Changing a minibinder against a transposase

The target was a transposase, possibly just one domain of it, with this sequence: MLGDISGLEKIYIVCGYTDMRKSIDGLCAIVEDQLKMDPASSALFLFCGRRRDRIKALFREPDGFVLIYKRLSVRGGYQWPRKQSEVRNLSWREFDWLMSGIDIDQPKAIKAE

The starting binder had 69 residues: QRYLDDKDLKIESDGKSPARAYSIAAMMLAPDGTKKQLEKLKKQVEENYGDNPEGKRIIKELERLIKER

In silico complex, binder last:
Amino acid sequence: MLGDISGLEKIYIVCGYTDMRKSIDGLCAIVEDQLKMDPASSALFLFCGRRRDRIKALFREPDGFVLIYKRLSVRGGYQWPRKQSEVRNLSWREFDWLMSGIDIDQPKAIKAE
Amino acid sequence: QRYLDDKDLKIESDGKSPARAYSIAAMMLAPDGTKKQLEKLKKQVEENYGDNPEGKRIIKELERLIKER
């Protein structure tokens, strides 16, 4: 699984919706000031826009922060947890499900594909 | 600095080494990424990490995803 190549110890999903105009500094401020966490820890922080069609992933490398922006190219939306100001720890399998549009709280197979 | 700049997938950093970003980006593209997006990412990995064992694993997975398209 490609997640194990990354070497990141934790995946944190920032529940609720985040202003997708924020960049590295703005997202770091959310982690520090709102979540009371260290954005430079060995963790991936995931944020989702209000329209649920785009996410930002923030993490620290030794020489700087990295920001990945992904906008869905298909119809639909990410099934993002909605409880504002909470953080959830995900496994890499749960991350893969979330990227696939699956509700990680209800991972029932509605169809086999 | 921008290490990948596609309208629906961007990788940027205020540092110089986005190595782990490529594996994460590949996972994010896997469900809905276009062939063009996947080839763009593969080219970046080849240019920066083509000789690295982790880079080769990422390239192999991207090649699989491209073939499925």

Every structure and every verdict on binding here came from prediction, and none from measurement.

We began with Arg20→Ile + Asp32→Asn in the binder, which was predicted to bind no differently from the start, our reference. In the first helix, Ile20 gave up arginine's salt bridge to target Glu61 but still lay against target Leu8 and Phe59. In a loop, Asn32 traded a salt bridge with target Lys70 for a hydrogen bond. Neither charge seemed essential here.

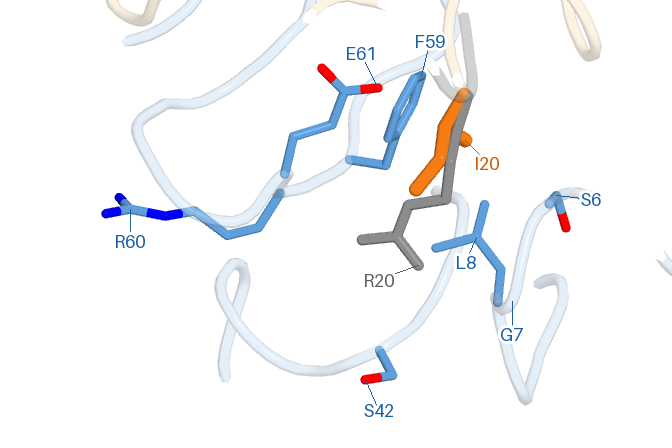
Binder Arg20→Ile near target Leu8, Phe59 and Glu61, with the old side chain gray, the new one orange and the target blue. In every panel, a dashed line is a polar contact in that particular model; the discussion ignores those that don't recur across predictions.

With Lys10→Glu + Glu54→Asn, the modelled interface was likely as good as the reference's. Position 10, on the binder's second strand, kept its backbone hydrogen bond to target Tyr69. Such bonds need no particular side chain, which may explain why reversing the charge was tolerated. Asn54, in the third helix, moved closer to target Ile5.

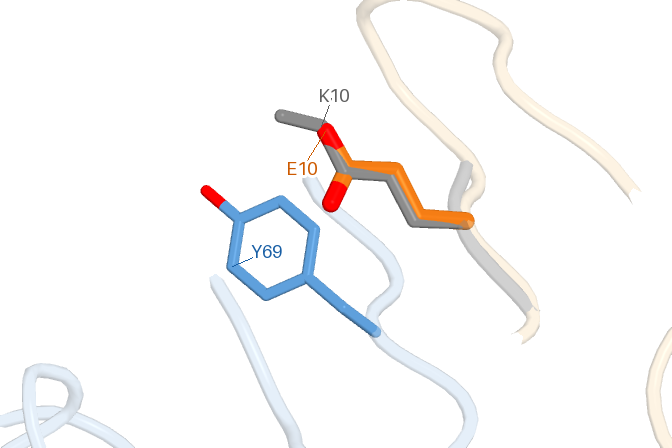
Binder Lys10→Glu beside target Tyr69.

Asp8→Trp + Ala19→Asn + Pro31→Val appeared neutral for predicted binding. In the loop before the strand, Trp8 kept the backbone bond to target Arg71 and spread over Leu72 and Ser73. Asn19 stayed at the fringe, while Val31 touched target Ser100 but lost Met99. The bigger side chain brought no net benefit.

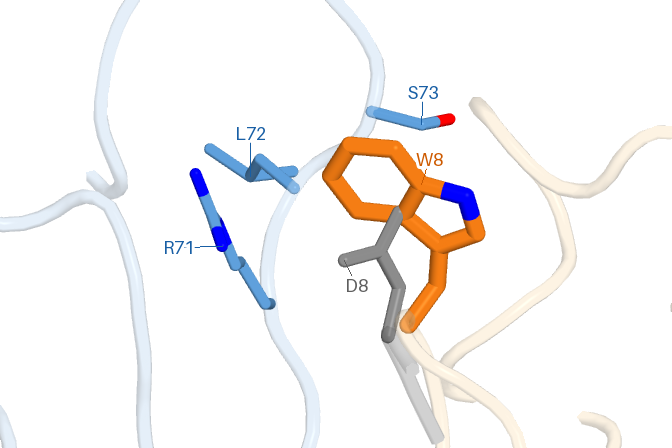
Binder Asp8→Trp with target Arg71, Leu72 and Ser73.

Lys10→Met + Ser13→Tyr + Ser17→Asn also left expected binding where it was. Met10 preserved the strand pairing. Tyr13 covered target Glu61, Asp63 and Gly64, but positions 13 and 14 lost their hydrogen bonds to target Phe65, and Asn17 found no lasting partner. New packing may have offset the lost bonds.

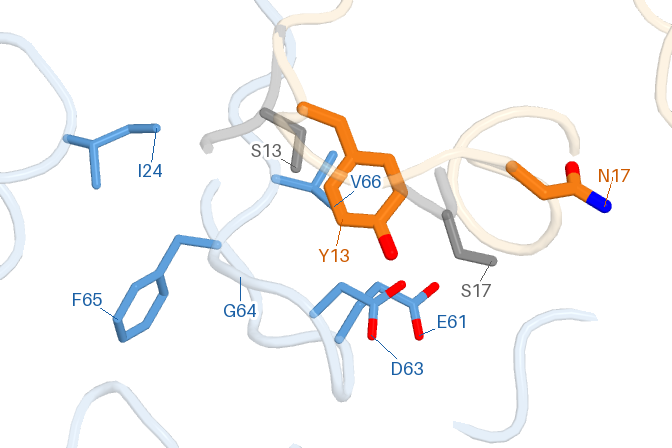
Binder Ser13→Tyr + Ser17→Asn near target Glu61, Asp63, Gly64 and Phe65.

For Ser13→Ala + Asp14→Thr + Ser23→Tyr, the computed interface again looked level with the reference. Ala13 had no hydroxyl to offer target Phe65, although Thr14 kept both of aspartate's bonds there. In the first helix, Tyr23 added a hydrogen bond to the backbone of target Leu2 and reached Ser6. None of these designs displaced the start.

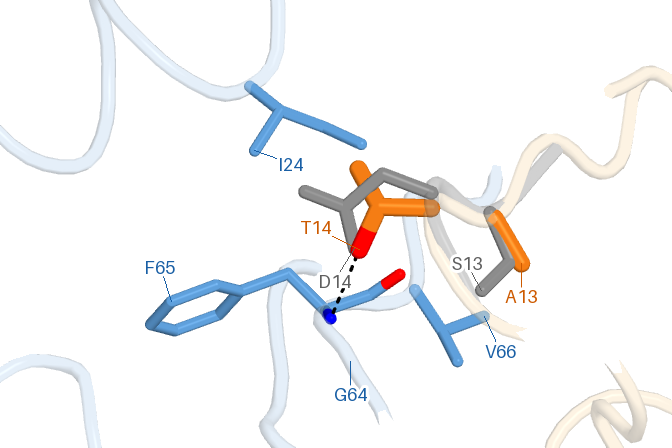
Binder Ser13→Ala + Asp14→Thr near target Gly64, Phe65 and Val66.

Ile11→Met + Gly15→Val + Leu29→Tyr appeared to compromise predicted binding severely. Met11 still met target Ile68, and Tyr29 still met Lys70. Val15 pressed against the target's turn at Glu61, Asp63 and Gly64, where glycine had left room, and binder Leu9 slipped off Lys70. Crowding was one possible cause; losing isoleucine, whose branched shape suits a strand, was another.

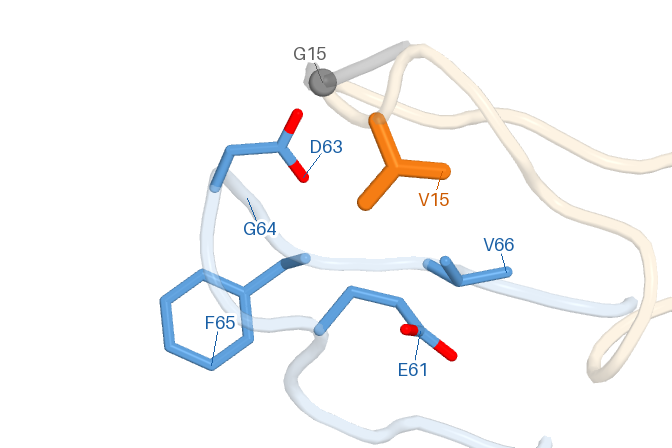
Binder Gly15→Val beside target Glu61, Asp63 and Gly64.

Lys7→Arg + Ile11→Tyr + Asp32→Asn + Glu54→Met was predicted to make the binder bind far worse. Arg7 put a positive charge near target Arg71, Tyr11 stayed on Ile68, and Met54 leaned on Ile5. Asn32 lost the salt bridge to target Lys70 and the bonds to Ser73, but that change had been tolerated earlier. Suspicion therefore fell more on repulsion at 7 or a poor fit at 11.

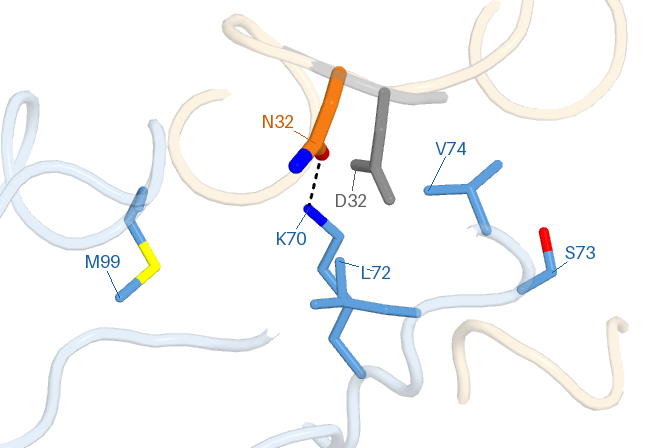
Binder Asp32→Asn near target Lys70, Ser73 and Val74.

After Ile11→His + Met27→Lys, the modelled interface was likely much poorer than the reference's. Lys27 kept methionine's contacts with target Trp92 and Phe95 and added a salt bridge to Asp96, so the contacts there hardly explained the drop. His11 set a polar ring against nonpolar target Ile68. Every replacement of Ile11 had now accompanied a large predicted loss, though always alongside other changes.

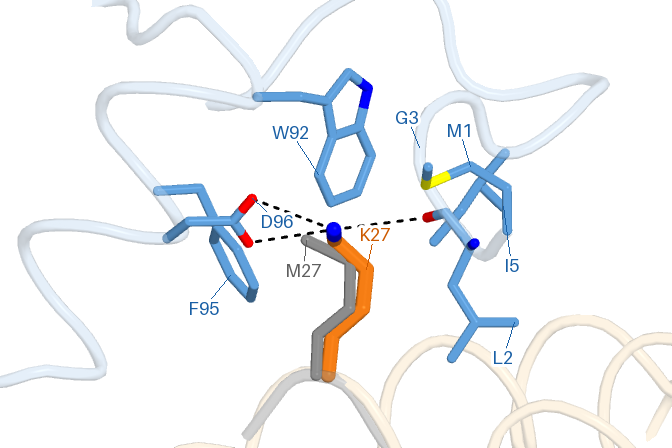
Binder Met27→Lys with target Leu2, Trp92, Phe95 and Asp96.

Leu9→Phe + Ala19→Gly appeared to boost computed binding, and this design became the reference. On the strand, leucine had reached only target Lys70, whereas the broader phenylalanine also covered Ile68. Gly19 had no steady partner, and binder Ile58 settled onto target Ile5. The extra nonpolar cover at 9 was the likelier contributor, although the two changes were never separated.

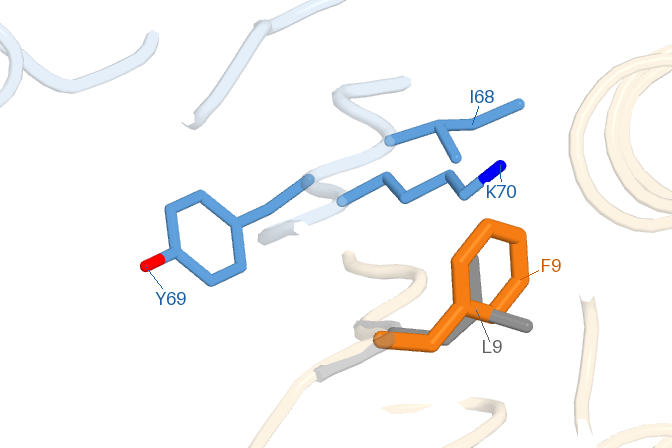
Binder Leu9→Phe against target Ile68 and Lys70.

Glu12→Ile + Asp14→Glu + Arg20→Ala made no real difference to predicted binding and was set aside. Ile12 kept its backbone bond to target Leu67, and Glu14 kept its bonds to Phe65 while approaching the like charge of target Asp25. Ala20 lost the salt bridge to target Glu61 but still touched Ser6 and Phe59. Once more, arginine seemed dispensable despite its many contacts.

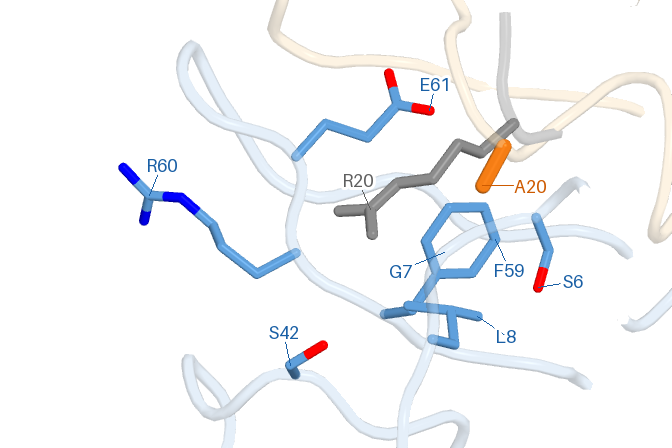
Binder Arg20→Ala near target Ser6, Leu8, Phe59 and Glu61.

With Asp8→Asn + Pro18→Leu + Ser23→Tyr + Met27→Arg, the modelled interface likely surpassed the reference's, and all four changes were carried forward. Asn8 gave up a salt bridge to target Arg71, and Leu18 found Val66. Tyr23 lay along target residues Leu2 to Ser6, touched Trp92 and bonded to the backbone of Gly3. Arg27 suited its mixed surroundings, resting against target Trp92 and Phe95 while pairing its charge with Asp96. Since Tyr23 had appeared in a neutral design before, any benefit from it may have depended on its neighbors.

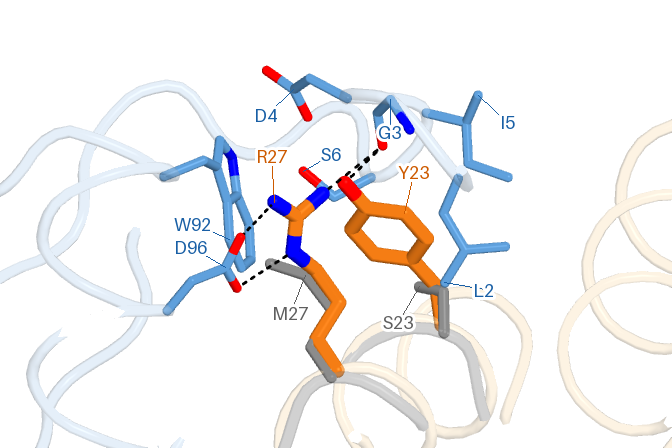
Binder Ser23→Tyr + Met27→Arg among target Leu2 to Ser6, Trp92 and Asp96.

Phe9→Tyr + Gly15→Ala + Asp32→Asn appeared to weaken predicted binding sharply. With just an added hydroxyl, Tyr9 lost target Lys70 and only grazed Ile68. Ala15 pushed against the same target turn as valine had, and nearby binder Ser17 lost its bonds to target Glu61 and Asp63. Asn32 again swapped its salt bridge for hydrogen bonding. Lost packing and a crowded turn were both plausible causes.

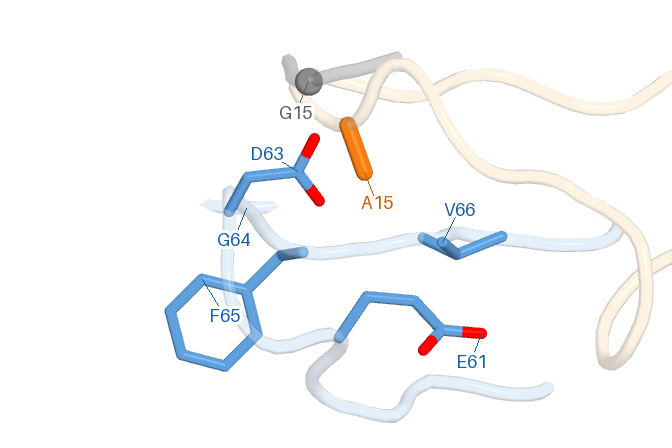
Binder Gly15→Ala beside target Glu61, Asp63 and Gly64.

Glu12→Phe + Ser13→Asp + Tyr23→Phe gave a binder expected to bind much worse, and it shifted on the target. Phe12 kept the strand pairing, but Asp13 largely let go of target Phe65 and Val66. Without a hydroxyl, Phe23 lost the bond to target Gly3 and retained only Ile5. That bond may have held the ring in place, though the shift made blame hard to assign.

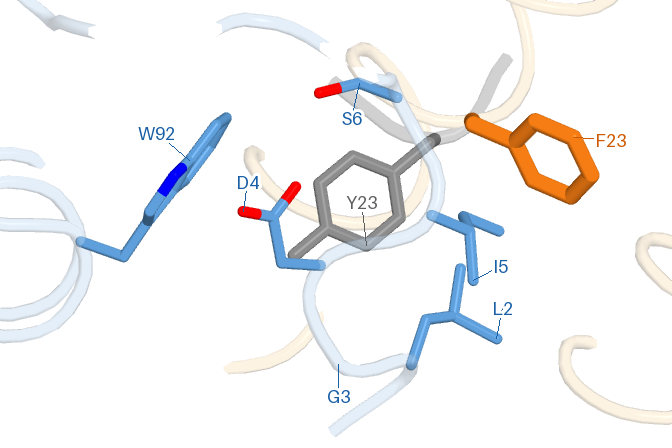
Binder Tyr23→Phe near target Gly3, Ile5 and Trp92.

For Asn8→Gln + Leu18→Phe + Tyr23→Ile + Ile58→Lys, the computed interface likely fell below the reference's. Gln8 kept its backbone bond, while Phe18 only brushed target Val66. Ile23 touched just Ile5 of the stretch that tyrosine had covered, and charged Lys58 left Ile5 altogether. Together these suggested a looser hold on the target's N-terminal segment.

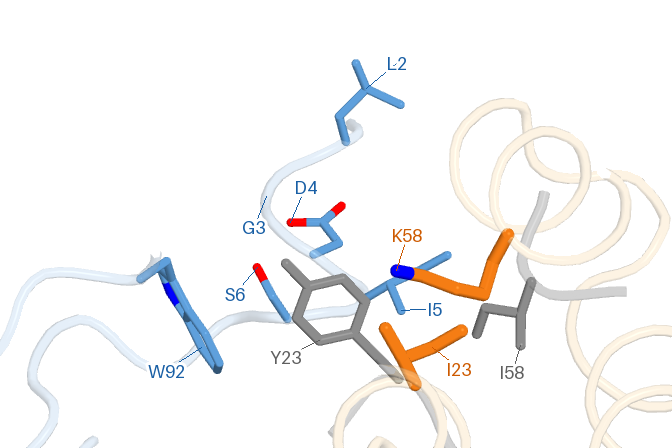
Binder Tyr23→Ile + Ile58→Lys near target Leu2 to Ser6 and Trp92.

Ala26→Leu + Glu54→Asp + Arg57→Leu appeared to strengthen predicted binding, and it became the new reference. Alanine in the first helix and arginine in the third had scarcely reached target Leu2, and now both leucines packed against it. Asp54 kept glutamate's contact with target Ile5. Enclosing a nonpolar side chain with two others was a reasonable explanation, though neither leucine was tried alone.

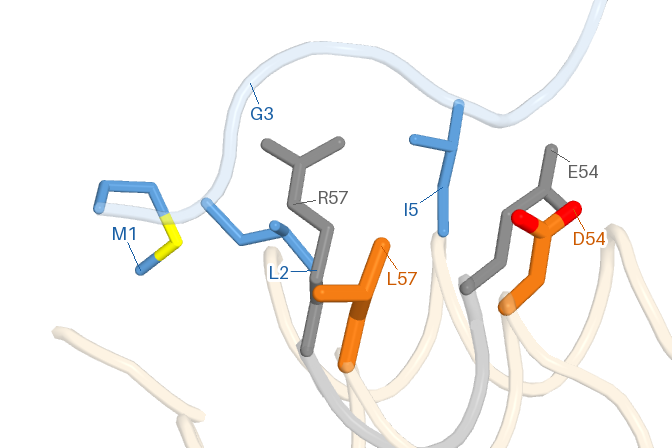
Binder Glu54→Asp + Arg57→Leu near target Leu2 and Ile5.

Asn8→His + Asp14→Gly + Ile58→Glu made the binder bind worse in the prediction. His8 kept target Arg71 and added Ser73. Gly14 retained the backbone pairing with target Phe65 but lost the second bond and the packing, which may have loosened that end of the strand. Glu58 moved from target Ile5 to Met1 and Leu2, so a charge at 58 again coincided with a decline.

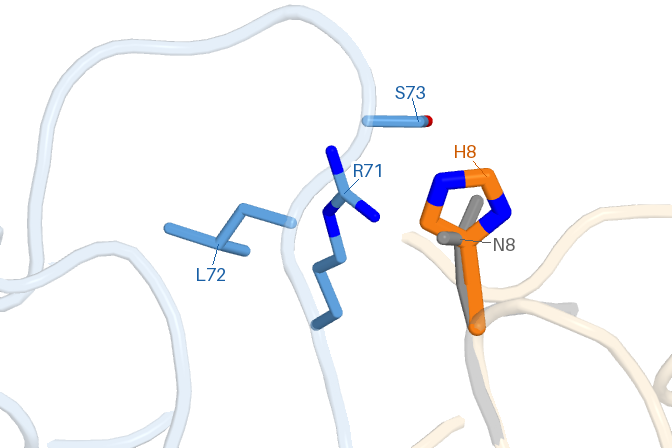
Binder Asn8→His with target Arg71, Leu72 and Ser73.

With Phe9→Leu + Ala30→Ile + Pro31→Gly + Asp54→Asn, the modelled interface was likely far inferior to the reference's. Leu9 uncovered target Ile68, undoing the earlier gain in contact. Flexible Gly31 drew back from target Met99 and Ser100, where proline had rested. Ile30 gained target Met1 and Asn54 stayed on Ile5, so the losses at 9 and 31 seemed the more probable causes.

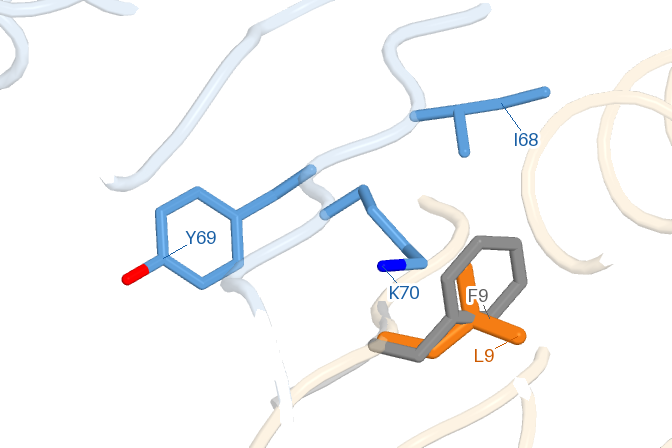
Binder Phe9→Leu near target Ile68 and Lys70.

Met28→Lys + Leu29→Glu appeared to damage computed binding badly. From the first helix, Met28 had filled a nonpolar pocket lined by target Ile55, Ala57, Ile68, Phe95 and Met99. Lys28 abandoned most of it and placed its charge near target Lys70. Glu29 did form a salt bridge with Lys70, but that probably could not make up for the vacated pocket.

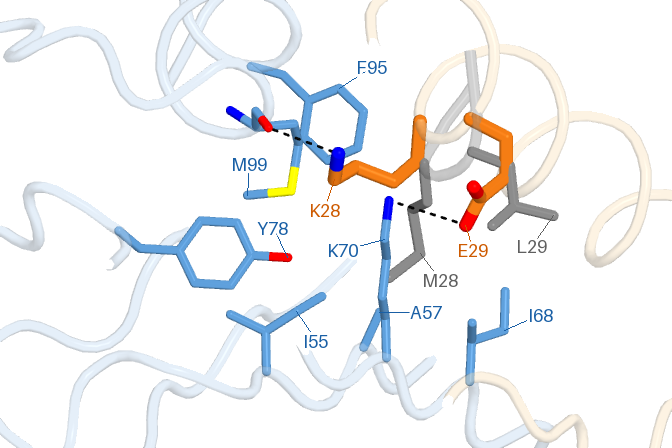
Binder Met28→Lys + Leu29→Glu near target Ile55, Ile68, Lys70, Phe95 and Met99.

The best design overall was thus the reference established by Ala26→Leu + Glu54→Asp + Arg57→Leu. It also carried Asp8→Asn + Leu9→Phe + Pro18→Leu + Ala19→Gly + Ser23→Tyr + Met27→Arg, and was predicted to bind far better than the start, with a confidently modelled interface.

Its sequence was: QRYLDDKNFKIESDGKSLGRAYYIALRMLAPDGTKKQLEKLKKQVEENYGDNPDGKLIIKELERLIKER

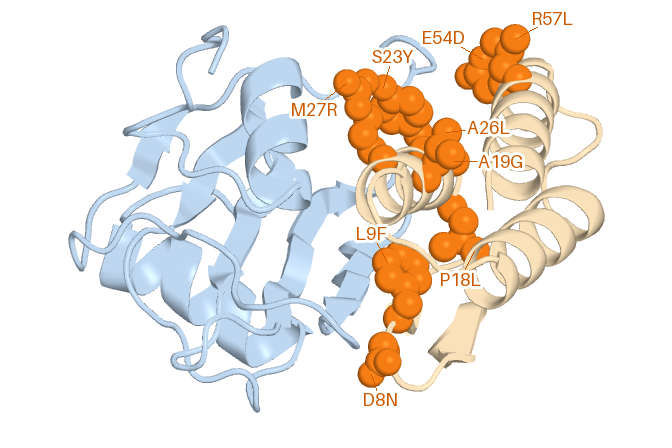
The final complex, with the target pale blue, the binder pale orange and side chains that differ from the start as orange spheres.

So what did this target want? With the caution that changes always came in groups, the predictions favored a binder whose residues 8 to 14 paired through their backbone with target Phe65 to Arg71. Along that strand, they favored phenylalanine at 9 and isoleucine at 11 over target Ile68, with glycine at 15 beside the target's turn. Positions 10 and 20 were forgiving.

In the binder's first helix, they favored nonpolar Ile24 and Met28 against the target's hydrophobic face, tyrosine at 23 along its N-terminal backbone, and arginine at 27 beside its Trp92, Phe95 and Asp96. Leucines at 26 and 57 and isoleucine at 58 covered target Leu2 and Ile5. The things to avoid, by these predictions, were a charge at 28 or 58, a side chain at 15, an added hydroxyl at 9, and the loss of the tyrosine at 23.